# A nanobody interface with PqqD

The target was PqqD from Planctomycetota, a small protein of pyrroloquinoline quinone biosynthesis. The site on it combined a helical surface with neighbouring loops and strands.

Target sequence: MNFKKPKKKQKGIITQDIGDEVVLRNADQKTIHVLNTTARIIWDICDGEHTVEDMEHQLRERFSIPDNVNVLDDILNTLNTLSEKGMLEEL

Starting nanobody (VHH) sequence: EVQLVESGGGLVQPGRSLTLSCAASGFTSSILLMGWYRQAPGKQRELVAAILREYPSYADSVKGRFTISRDNAKNSIYLQMNSLRPEDTALYYCAAEVSFVSPSYWGQGTQVTVSS

Backbone model:
Amino acid sequence: MNFKKPKKKQKGIITQDIGDEVVLRNADQKTIHVLNTTARIIWDICDGEHTVEDMEHQLRERFSIPDNVNVLDDILNTLNTLSEKGMLEEL
Amino acid sequence: EVQLVESGGGLVQPGRSLTLSCAASGFTSSILLMGWYRQAPGKQRELVAAILREYPSYADSVKGRFTISRDNAKNSIYLQMNSLRPEDTALYYCAAEVSFVSPSYWGQGTQVTVSS
């Protein structure tokens, strides 16, 4: 998948905070996704203003992750799941 | 079967120290993230400290006072809590995630009470 600046779908998403996890519902597609604590970090900056590279930078700073440790695949897997379940705006 | 077992909670005076332990068992793959969360009465559960692989992160409220560590041989994490304050009083939970897309696993919690 080729993501530029991922953005949360503006309508039709119901968000329910259940502590440190978040339940996302797309009412139109009747899909549900539960964000674990690491995926929530990615979701929180899906605002149409941050690139995947920006997300990688924030994760590396938050956890002091060295440049030679791969986190990009984890980010892309998360974004692909959100896209497949209809949680992101289309490009 | 996956289990997370916390221990080390108790009643301590302000300014003292306490170490929490969490032993993980039953996982068939490596654990991406392990961490400590806490919930005070009437408040939402909040992150205290976590290790992503071997890289730690801390909530601002505990930086410089708490240290998280991991012992891969024992499949365990620890939280060294120094300079404890009454505001640190909470039920402390151990949590684990196998991947960014896996469900979170939670222990039952261990109570820490900081009081005079």
């Amino acid at each position: 998948m080729n993501f530029k600046k991922p953005k949360k779908k503006q309508k039709g998403i119901i968000t329910q905070d259940i502590g440190d996890e978040v339940v996302l519902r797309n009412a139109d597609q009747k899909t549900i996704h539960v964000l674990n604590t690491t995926a929530r970090i990615i979701w929180d900056i899906c605002d149409g203003e941050h690139t995947v590279e920006d997300m990688e930078h924030q994760l590396r700073e938050r956890f002091s992750i060295p440049d030679n440790v791969n986190v990009l695949d984890d980010i892309l897997n998360t974004l692909n799941t959100l896209s497949e379940k209809g949680m992101l705006e289309e490009l | 079967e996956v289990q997370l077992v916390e221990s080390g909670g108790g009643l301590v005076q302000p300014g003292r120290s306490l170490t929490l332990s969490c032993a993980a068992s039953g996982f068939t793959s490596s654990i991406l993230l392990m961490g400590w969360y806490r919930q005070a009465p009437g408040k939402q559960r909040e992150l205290v400290a976590a290790i992503l692989r071997e890289y730690p992160s801390y909530a601002d409220s505990v930086k410089g006072r708490f240290t998280i560590s991991r012992d891969n041989a024992k499949n365990s994490i620890y939280l060294q809590m120094n300079s404890l304050r009454p505001e640190d009083t909470a039920l402390y939970y151990c949590a684990a995630e196998v991947s960014f897309v896996s469900p979170s696993y939670w222990g039952q919690g261990t109570q820490v009470t900081v009081s005079s």

Residues are numbered sequentially along each chain, not by an antibody scheme. All structures, and all verdicts on whether a replacement strengthened, weakened or maintained binding, came from computation rather than experiment.

Initially, the binder's CDR2 loop lay against the target stretch from Arg62 to Asp74, while CDR3 ran past target Asn36, Thr37 and Thr38. Each round made one or more replacements in the binder, starting from the running best.

## Polar contacts of CDR2 and CDR3

Round 1 combined p.Arg53Tyr and p.Glu97Gln. Arg53 in CDR2 had formed a salt bridge with target Asp74, and Glu97 in CDR3 had hydrogen-bonded to target Asn36, Thr37 and Thr38. The pair was predicted to be advantageous and was carried forward. Tyr53 hydrogen-bonded to Asp74 and packed against target Ile65, while Gln97 bonded to Asn36. Tyrosine may have suited this mixed polar and nonpolar patch, though neither replacement could be credited alone.

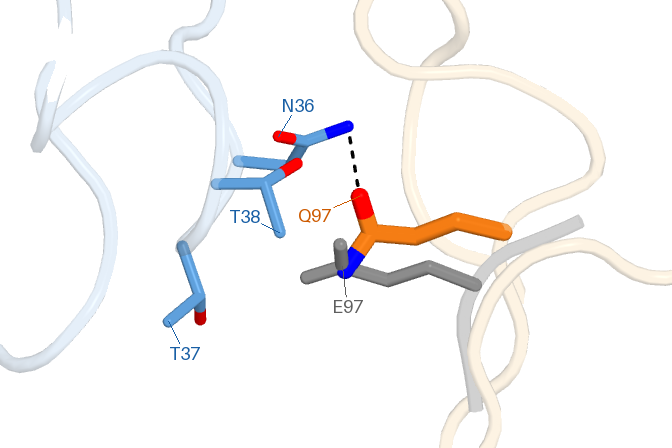
The p.Glu97Gln replacement, with the old side chain gray, the new one orange, and target Asn36, Thr37 and Thr38 blue. In every panel, a dashed line is a polar contact in that particular model; the text follows the consensus of the predictions, so the two can differ.

## CDR2 around target Phe63

Round 2 introduced p.Leu52Gln and p.Ser57Trp. Leu52 had rested against target Thr38 and Phe63, while Ser57 had touched Phe63 and hydrogen-bonded to target Arg62. The variant scored far below the running best, and no reliable bound arrangement emerged. Either a polar amide in a nonpolar contact or a bulky ring in place of serine could have been responsible.

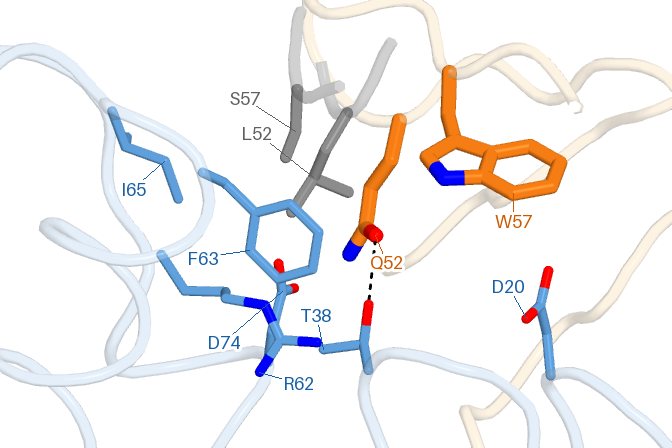
The p.Leu52Gln and p.Ser57Trp replacements, with target residues including Thr38, Arg62 and Phe63.

In round 3, p.Leu52Trp altered the same leucine, and p.Tyr55Gln replaced a ring lying against target Phe63, Ile65, Pro66 and Val69. Predicted affinity decreased sharply, and the binder could not be placed with confidence. Tryptophan may have been too large for the leucine's space, and glutamine probably covered the nonpolar loop less well than tyrosine.

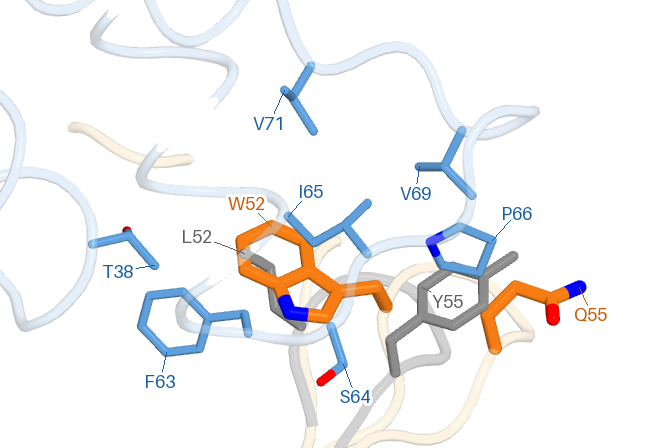
The p.Leu52Trp and p.Tyr55Gln replacements near target Thr38, Phe63, Ile65, Pro66 and Val69.

## Serines beside target Asn36 and Arg62

Round 4 tested p.Ser99Tyr in CDR3, where the serine's backbone had hydrogen-bonded to target Asn36. By the model, this variant was less likely to bind. Tyr99 only grazed Asn36 and the bond was gone, although neighbouring binder residues gained contacts with target Ala39 and Leu35. A side chain can influence where its backbone sits, and the larger one probably shifted the loop.

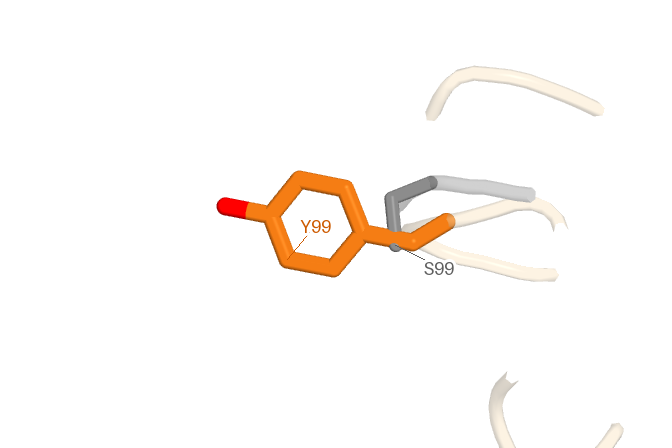
The p.Ser99Tyr replacement, with no target residue near enough to be drawn.

Round 5 made p.Ser57Glu at the CDR2 serine that had bonded to both the backbone and side chain of target Arg62. The change was predicted to be deleterious. Glu57 formed a salt bridge with Arg62 but gave up the backbone bond. Binder Tyr55 also lost contact with target Phe63, and binder Tyr37 lost its bond to target Thr37. Pairing the charges apparently did not repay these losses.

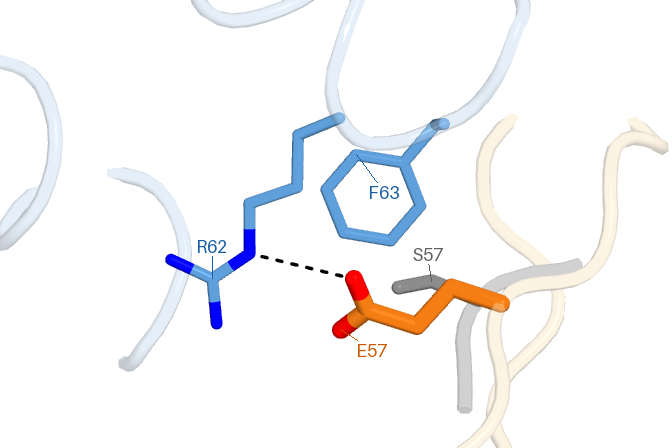
The p.Ser57Glu replacement beside target Arg62 and Phe63.

## Nonpolar side chains of CDR2 and CDR3

With p.Leu52Gly, round 6 removed the side chain that had touched target Thr38 and Phe63. Predicted affinity fell steeply, leaving no dependable model of the complex. This single replacement showed that Leu52 mattered in its own right, presumably through nonpolar packing, although glycine's flexibility could also have loosened CDR2.

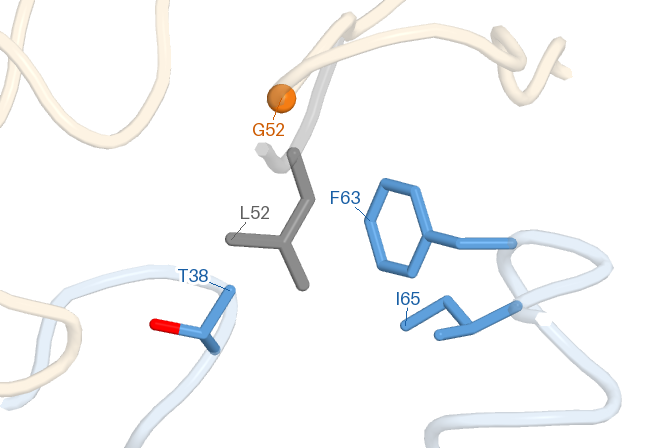
The p.Leu52Gly variant laid onto the earlier design's pose, with target Thr38, Phe63 and Ile65.

Round 7 paired p.Tyr53Arg with p.Phe100Arg. Tyr53 had contacted target Ile65 and Asp74. Phe100 had nestled against target Thr38, Ile42, Leu59 and Asp74, with its backbone bonded to target Asn36. The pair was predicted to be severely damaging, and the binder's position became uncertain. Since the starting design had accommodated Arg53, suspicion fell more on placing a charge in Phe100's largely nonpolar surroundings.

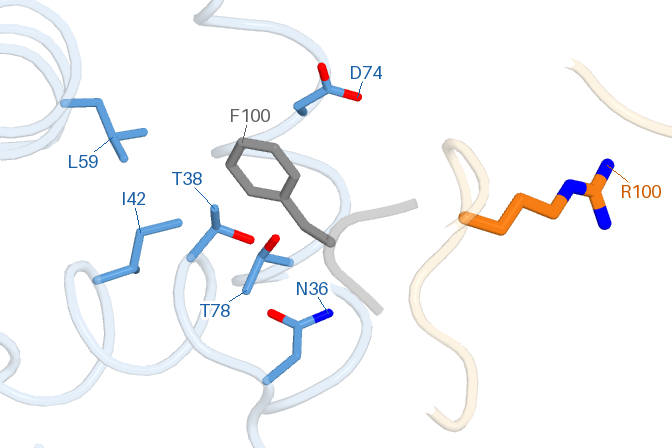
The p.Phe100Arg replacement overlaid on the earlier design's pose, near target Thr38, Ile42, Leu59 and Asp74.

Round 8 brought p.Leu52Thr and p.Tyr53Met to the neighbours that together had covered target Thr38, Phe63, Ile65 and Asp74. The result scored far below the running best and gave no trustworthy geometry. Threonine's shorter reach and methionine's lack of a hydroxyl for Asp74 were both plausible causes.

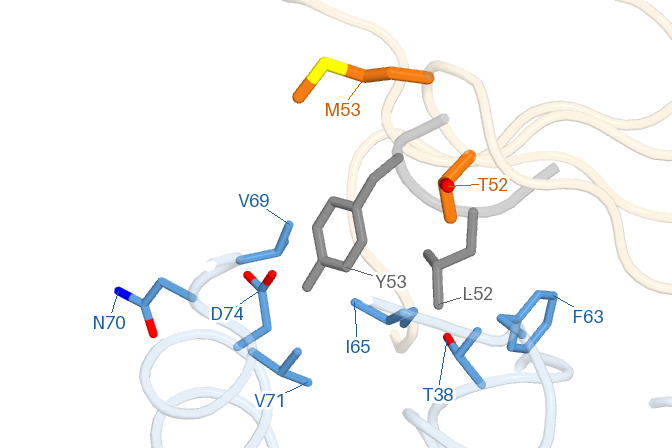
The p.Leu52Thr and p.Tyr53Met variant superimposed on the earlier design's pose, near target Thr38, Phe63, Ile65 and Asp74.

In round 9, p.Leu52Gln and p.Phe100Val changed two residues that had both leaned on target Thr38. The model made this variant much less likely to bind and did not settle on a placement. Valine preserved nonpolar character but may have been too short to reach target Ile42 and Leu59. Its effect could not be separated from that of Gln52.

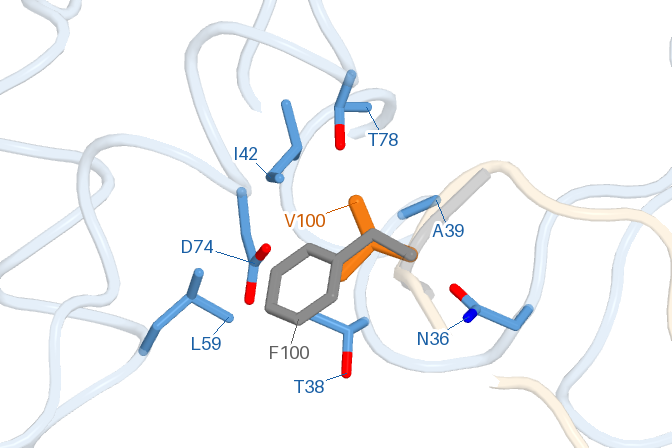
The p.Phe100Val replacement among target residues including Thr38, Ile42 and Leu59.

Round 10 applied p.Tyr53His and p.Tyr55Glu to the tyrosines that had shared target Ile65, with Tyr55 extending over target Pro66 and Val69. Predicted affinity decreased greatly, and no new contacts could be assigned reliably. A smaller ring and a carboxylate probably made a poor cover for this nonpolar surface.

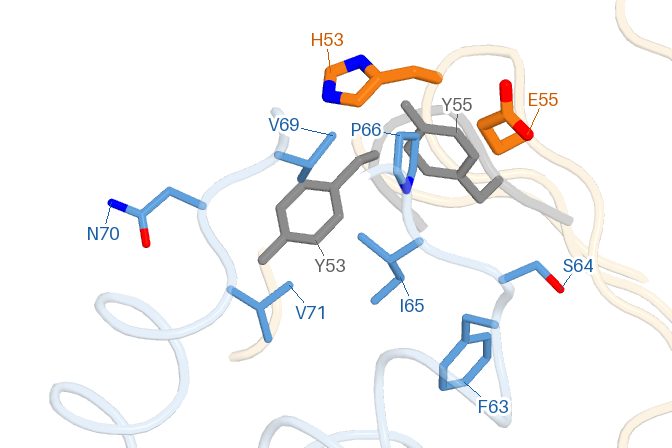
The p.Tyr53His and p.Tyr55Glu replacements near target Phe63, Ile65, Pro66, Val69 and Val71.

## Along CDR3

Round 11 tested p.Ser104His, at a serine that had hydrogen-bonded to target Glu21. It scored below the running best. His104 still bonded to Glu21 and added packing against both that residue and target Asn36, so the contacts did not explain the decline.

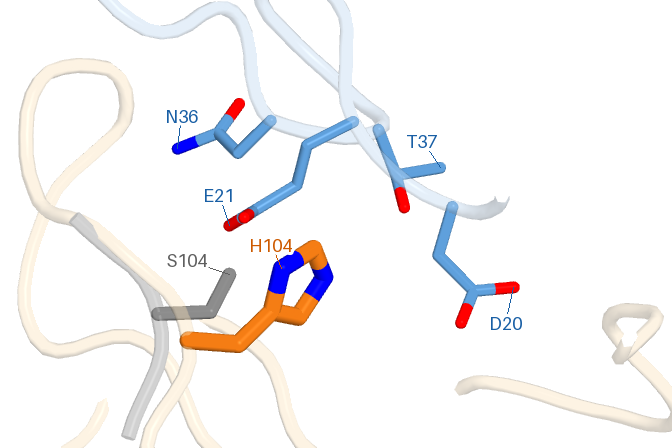
The p.Ser104His replacement with target Asp20, Glu21, Asn36 and Thr37.

Round 12 combined p.Val101Thr and p.Ser102Thr. Val101 had lain against target Asn77, Thr78 and Thr81, and the Ser102 backbone had bonded to target Asn36. Predicted affinity increased, and both threonines entered the running best. Thr101 touched the target only lightly, while Thr102 kept the backbone bond. Binder Pro103 gained contact with target Val34, and binder Gln97 gained a bond to target Thr37, although CDR2 lost some contacts. The loop may have settled more favourably, through either replacement or both.

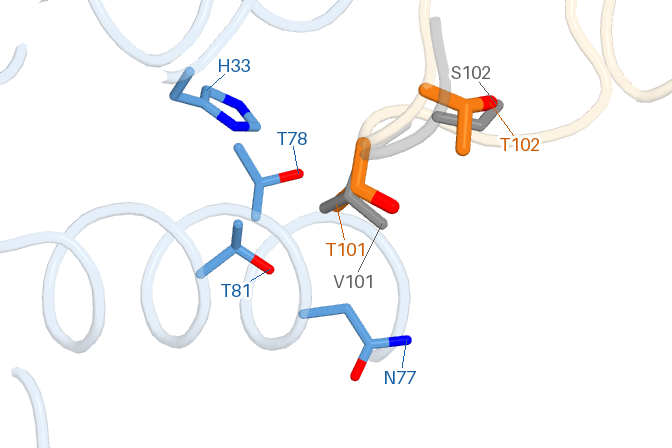
The p.Val101Thr and p.Ser102Thr replacements with target His33, Asn77, Thr78 and Thr81.

In round 13, p.Gln97His replaced a glutamine that by then touched target Asn36 and bonded to target Thr37 and Thr38. This was predicted to be strongly deleterious. His97 stayed against Asn36 but bonded to neither threonine, and binder Thr102 lost its backbone bond to Asn36. The rigid ring probably could not position its polar atoms as the flexible glutamine had.

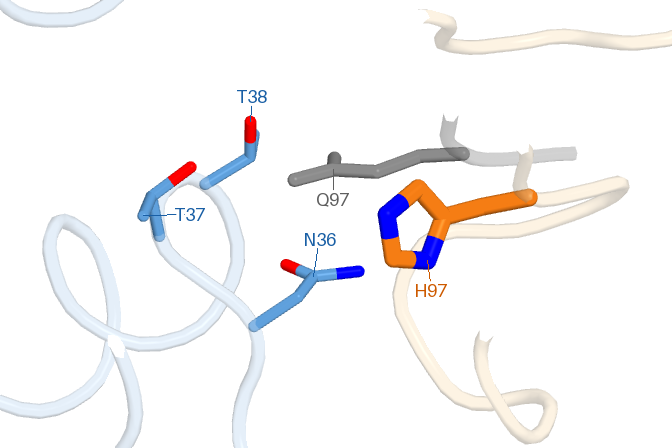
The p.Gln97His replacement beside target Asn36, Thr37 and Thr38.

## The tip of CDR2 and polar positions in CDR3

Round 14 joined p.Tyr53Arg to p.Ser104Ala. Tyr53 had by now been packing against target Ile65, Val69 and Val71 while bonding to Asp74, and Ser104 had held target Glu21 through both backbone and side chain. The variant was far less likely to bind, by the model, and lacked a credible bound structure. Losing the ring and the serine hydroxyl may have weakened separate parts of the interface at once.

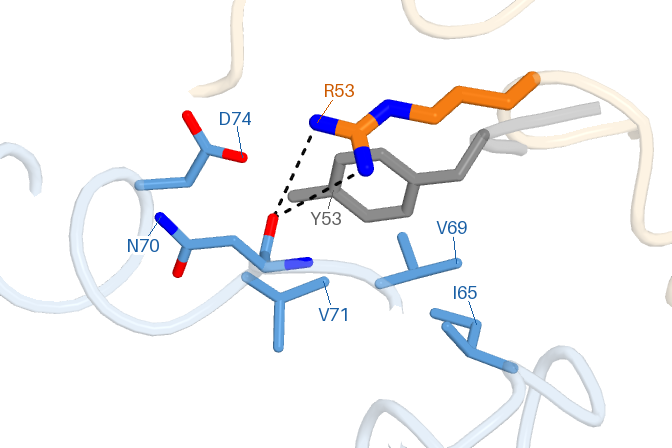
The p.Tyr53Arg replacement with target Ile65, Val69, Asn70, Val71 and Asp74.

Round 15 restored two starting residues through p.Tyr53Arg and p.Gln97Glu, replacing the same tyrosine and the amide bonded to target Thr37 and Thr38. The reversal was predicted to be damaging. Arg53 regained its salt bridge with target Asp74 without the tyrosine's packing, and Glu97 bonded to target Asn36, Thr37 and Thr38. Binder Phe100 lost contact with target Ile42. As in round 1, nonpolar packing may have outweighed the extra polar contacts.

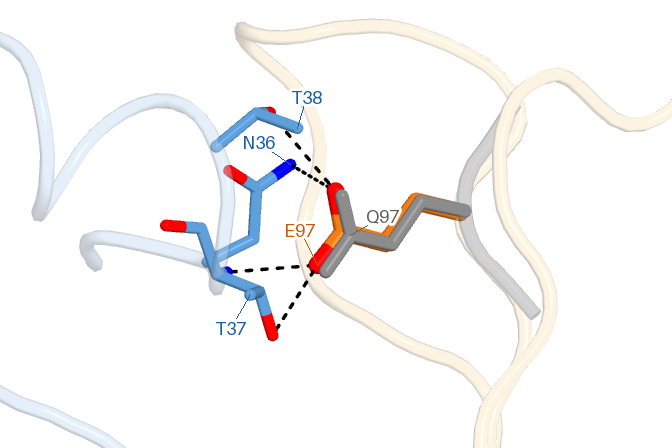
The p.Gln97Glu replacement beside target Asn36, Thr37 and Thr38.

Round 16 used p.Tyr53Val alone, at the ring spanning target Ile65, Val69, Val71 and Asp74. It scored far below the running best, with the complex left unresolved. Nonpolar character alone seemed insufficient, since valine offered neither the tyrosine's reach nor its hydroxyl.

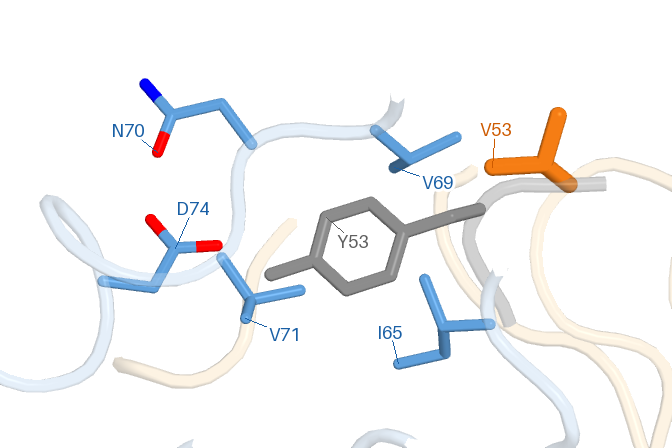
The p.Tyr53Val replacement near target Ile65, Val69, Val71 and Asp74.

Round 17 made p.Pro56Gly, at a proline that had only brushed target Phe63 and Ser64. Predicted affinity decreased. Gly56 made similarly faint contact with target Arg62 and Phe63, and some packing was gained elsewhere, so the contacts offered no clear explanation. Proline may have helped by restraining the shape of CDR2.

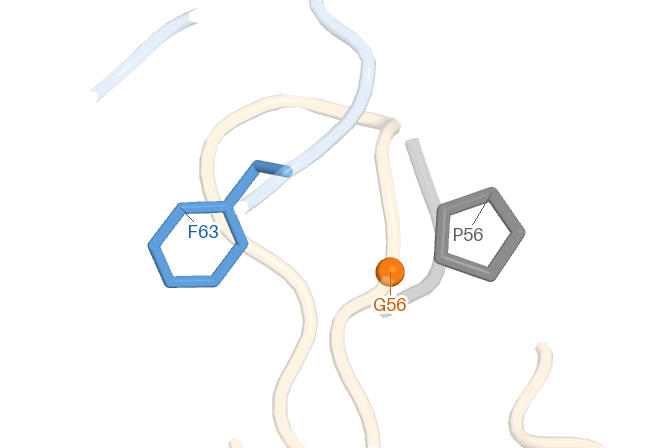
The p.Pro56Gly replacement beside target Phe63.

Round 18 combined p.Tyr55Leu and p.Gln97His. Tyr55 had covered target Pro66 and Val69, and Gln97 had bonded to target Thr37 and Thr38. The pair was predicted to be highly damaging, and no convincing placement was found. His97 had already been very costly alone, so this round revealed little about leucine at position 55.

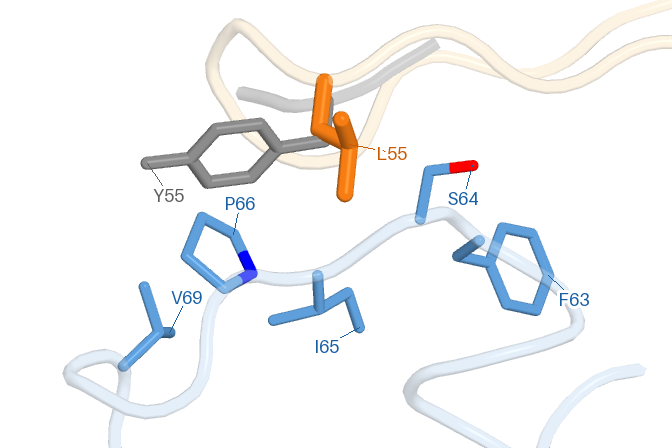
The p.Tyr55Leu replacement laid onto the earlier design's pose, near target Phe63, Ile65, Pro66 and Val69.

## CDR1 at the rim

Round 19 tested p.Leu32Ile, where the leucine had made only glancing contact with target Asp74. The replacement was predicted to be beneficial and was kept. Ile32 had no consistent target contact. Elsewhere, binder Thr101 met target Asn77, binder Trp106 met target Glu21, and binder Gln97 switched its bond from the side chain of target Thr37 to its backbone. Binder Tyr37 lost its packing on that threonine. Local contacts did not explain the gain, which may have come indirectly from loop shape.

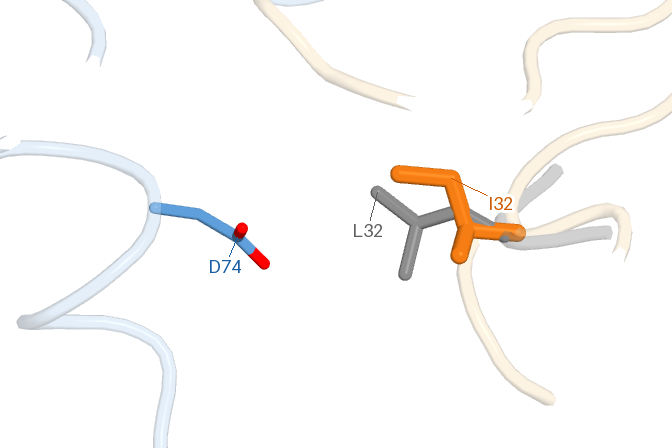
The p.Leu32Ile replacement with target Asp74.

## The interface as a whole

The best design was the one from round 19, carrying p.Leu32Ile, p.Arg53Tyr, p.Glu97Gln, p.Val101Thr and p.Ser102Thr. Its predicted binding was far better than that of the starting nanobody.

Final sequence: EVQLVESGGGLVQPGRSLTLSCAASGFTSSIILMGWYRQAPGKQRELVAAILYEYPSYADSVKGRFTISRDNAKNSIYLQMNSLRPEDTALYYCAAQVSFTTPSYWGQGTQVTVSS

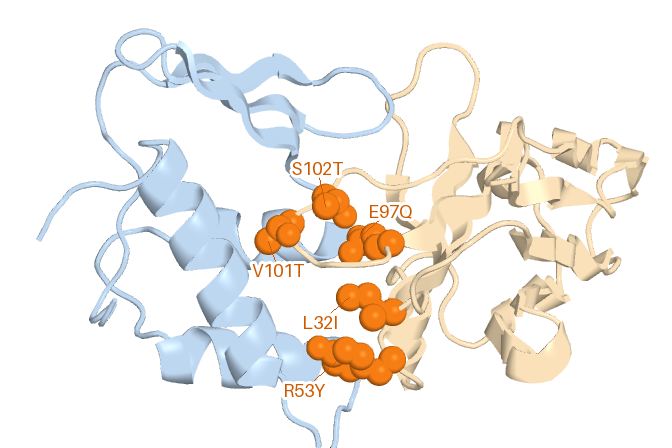
The whole final complex, with the target pale blue, the binder pale orange, and side chains that differ from the start as orange spheres.

The predictions favoured a binder that covered the target's nonpolar surface with well-fitted side chains. Binder Leu52 lay against target Thr38, Leu59 and Phe63, and binder Tyr53 combined packing on target Ile65, Val69 and Val71 with a bond to Asp74. Aromatic rings also appeared preferable at binder position 55, over target Pro66, and position 100, against target Ile42 and Leu59, although these were changed only in pairs.

Around that core, the predictions favoured neutral polar residues: Gln97 facing target Thr37 and Thr38, and small serines at binder positions 57, 99 and 104, beside target Arg62, Asn36 and Glu21 respectively. Binder Ile32, Pro56 and the Thr101–Thr102 pair were also preferred, possibly for loop shape. The changes to avoid, by the model, were stripping the side chain from position 52, shortening 53, placing histidine at 97, enlarging those serines, and trading packing or backbone hydrogen bonds for a salt bridge.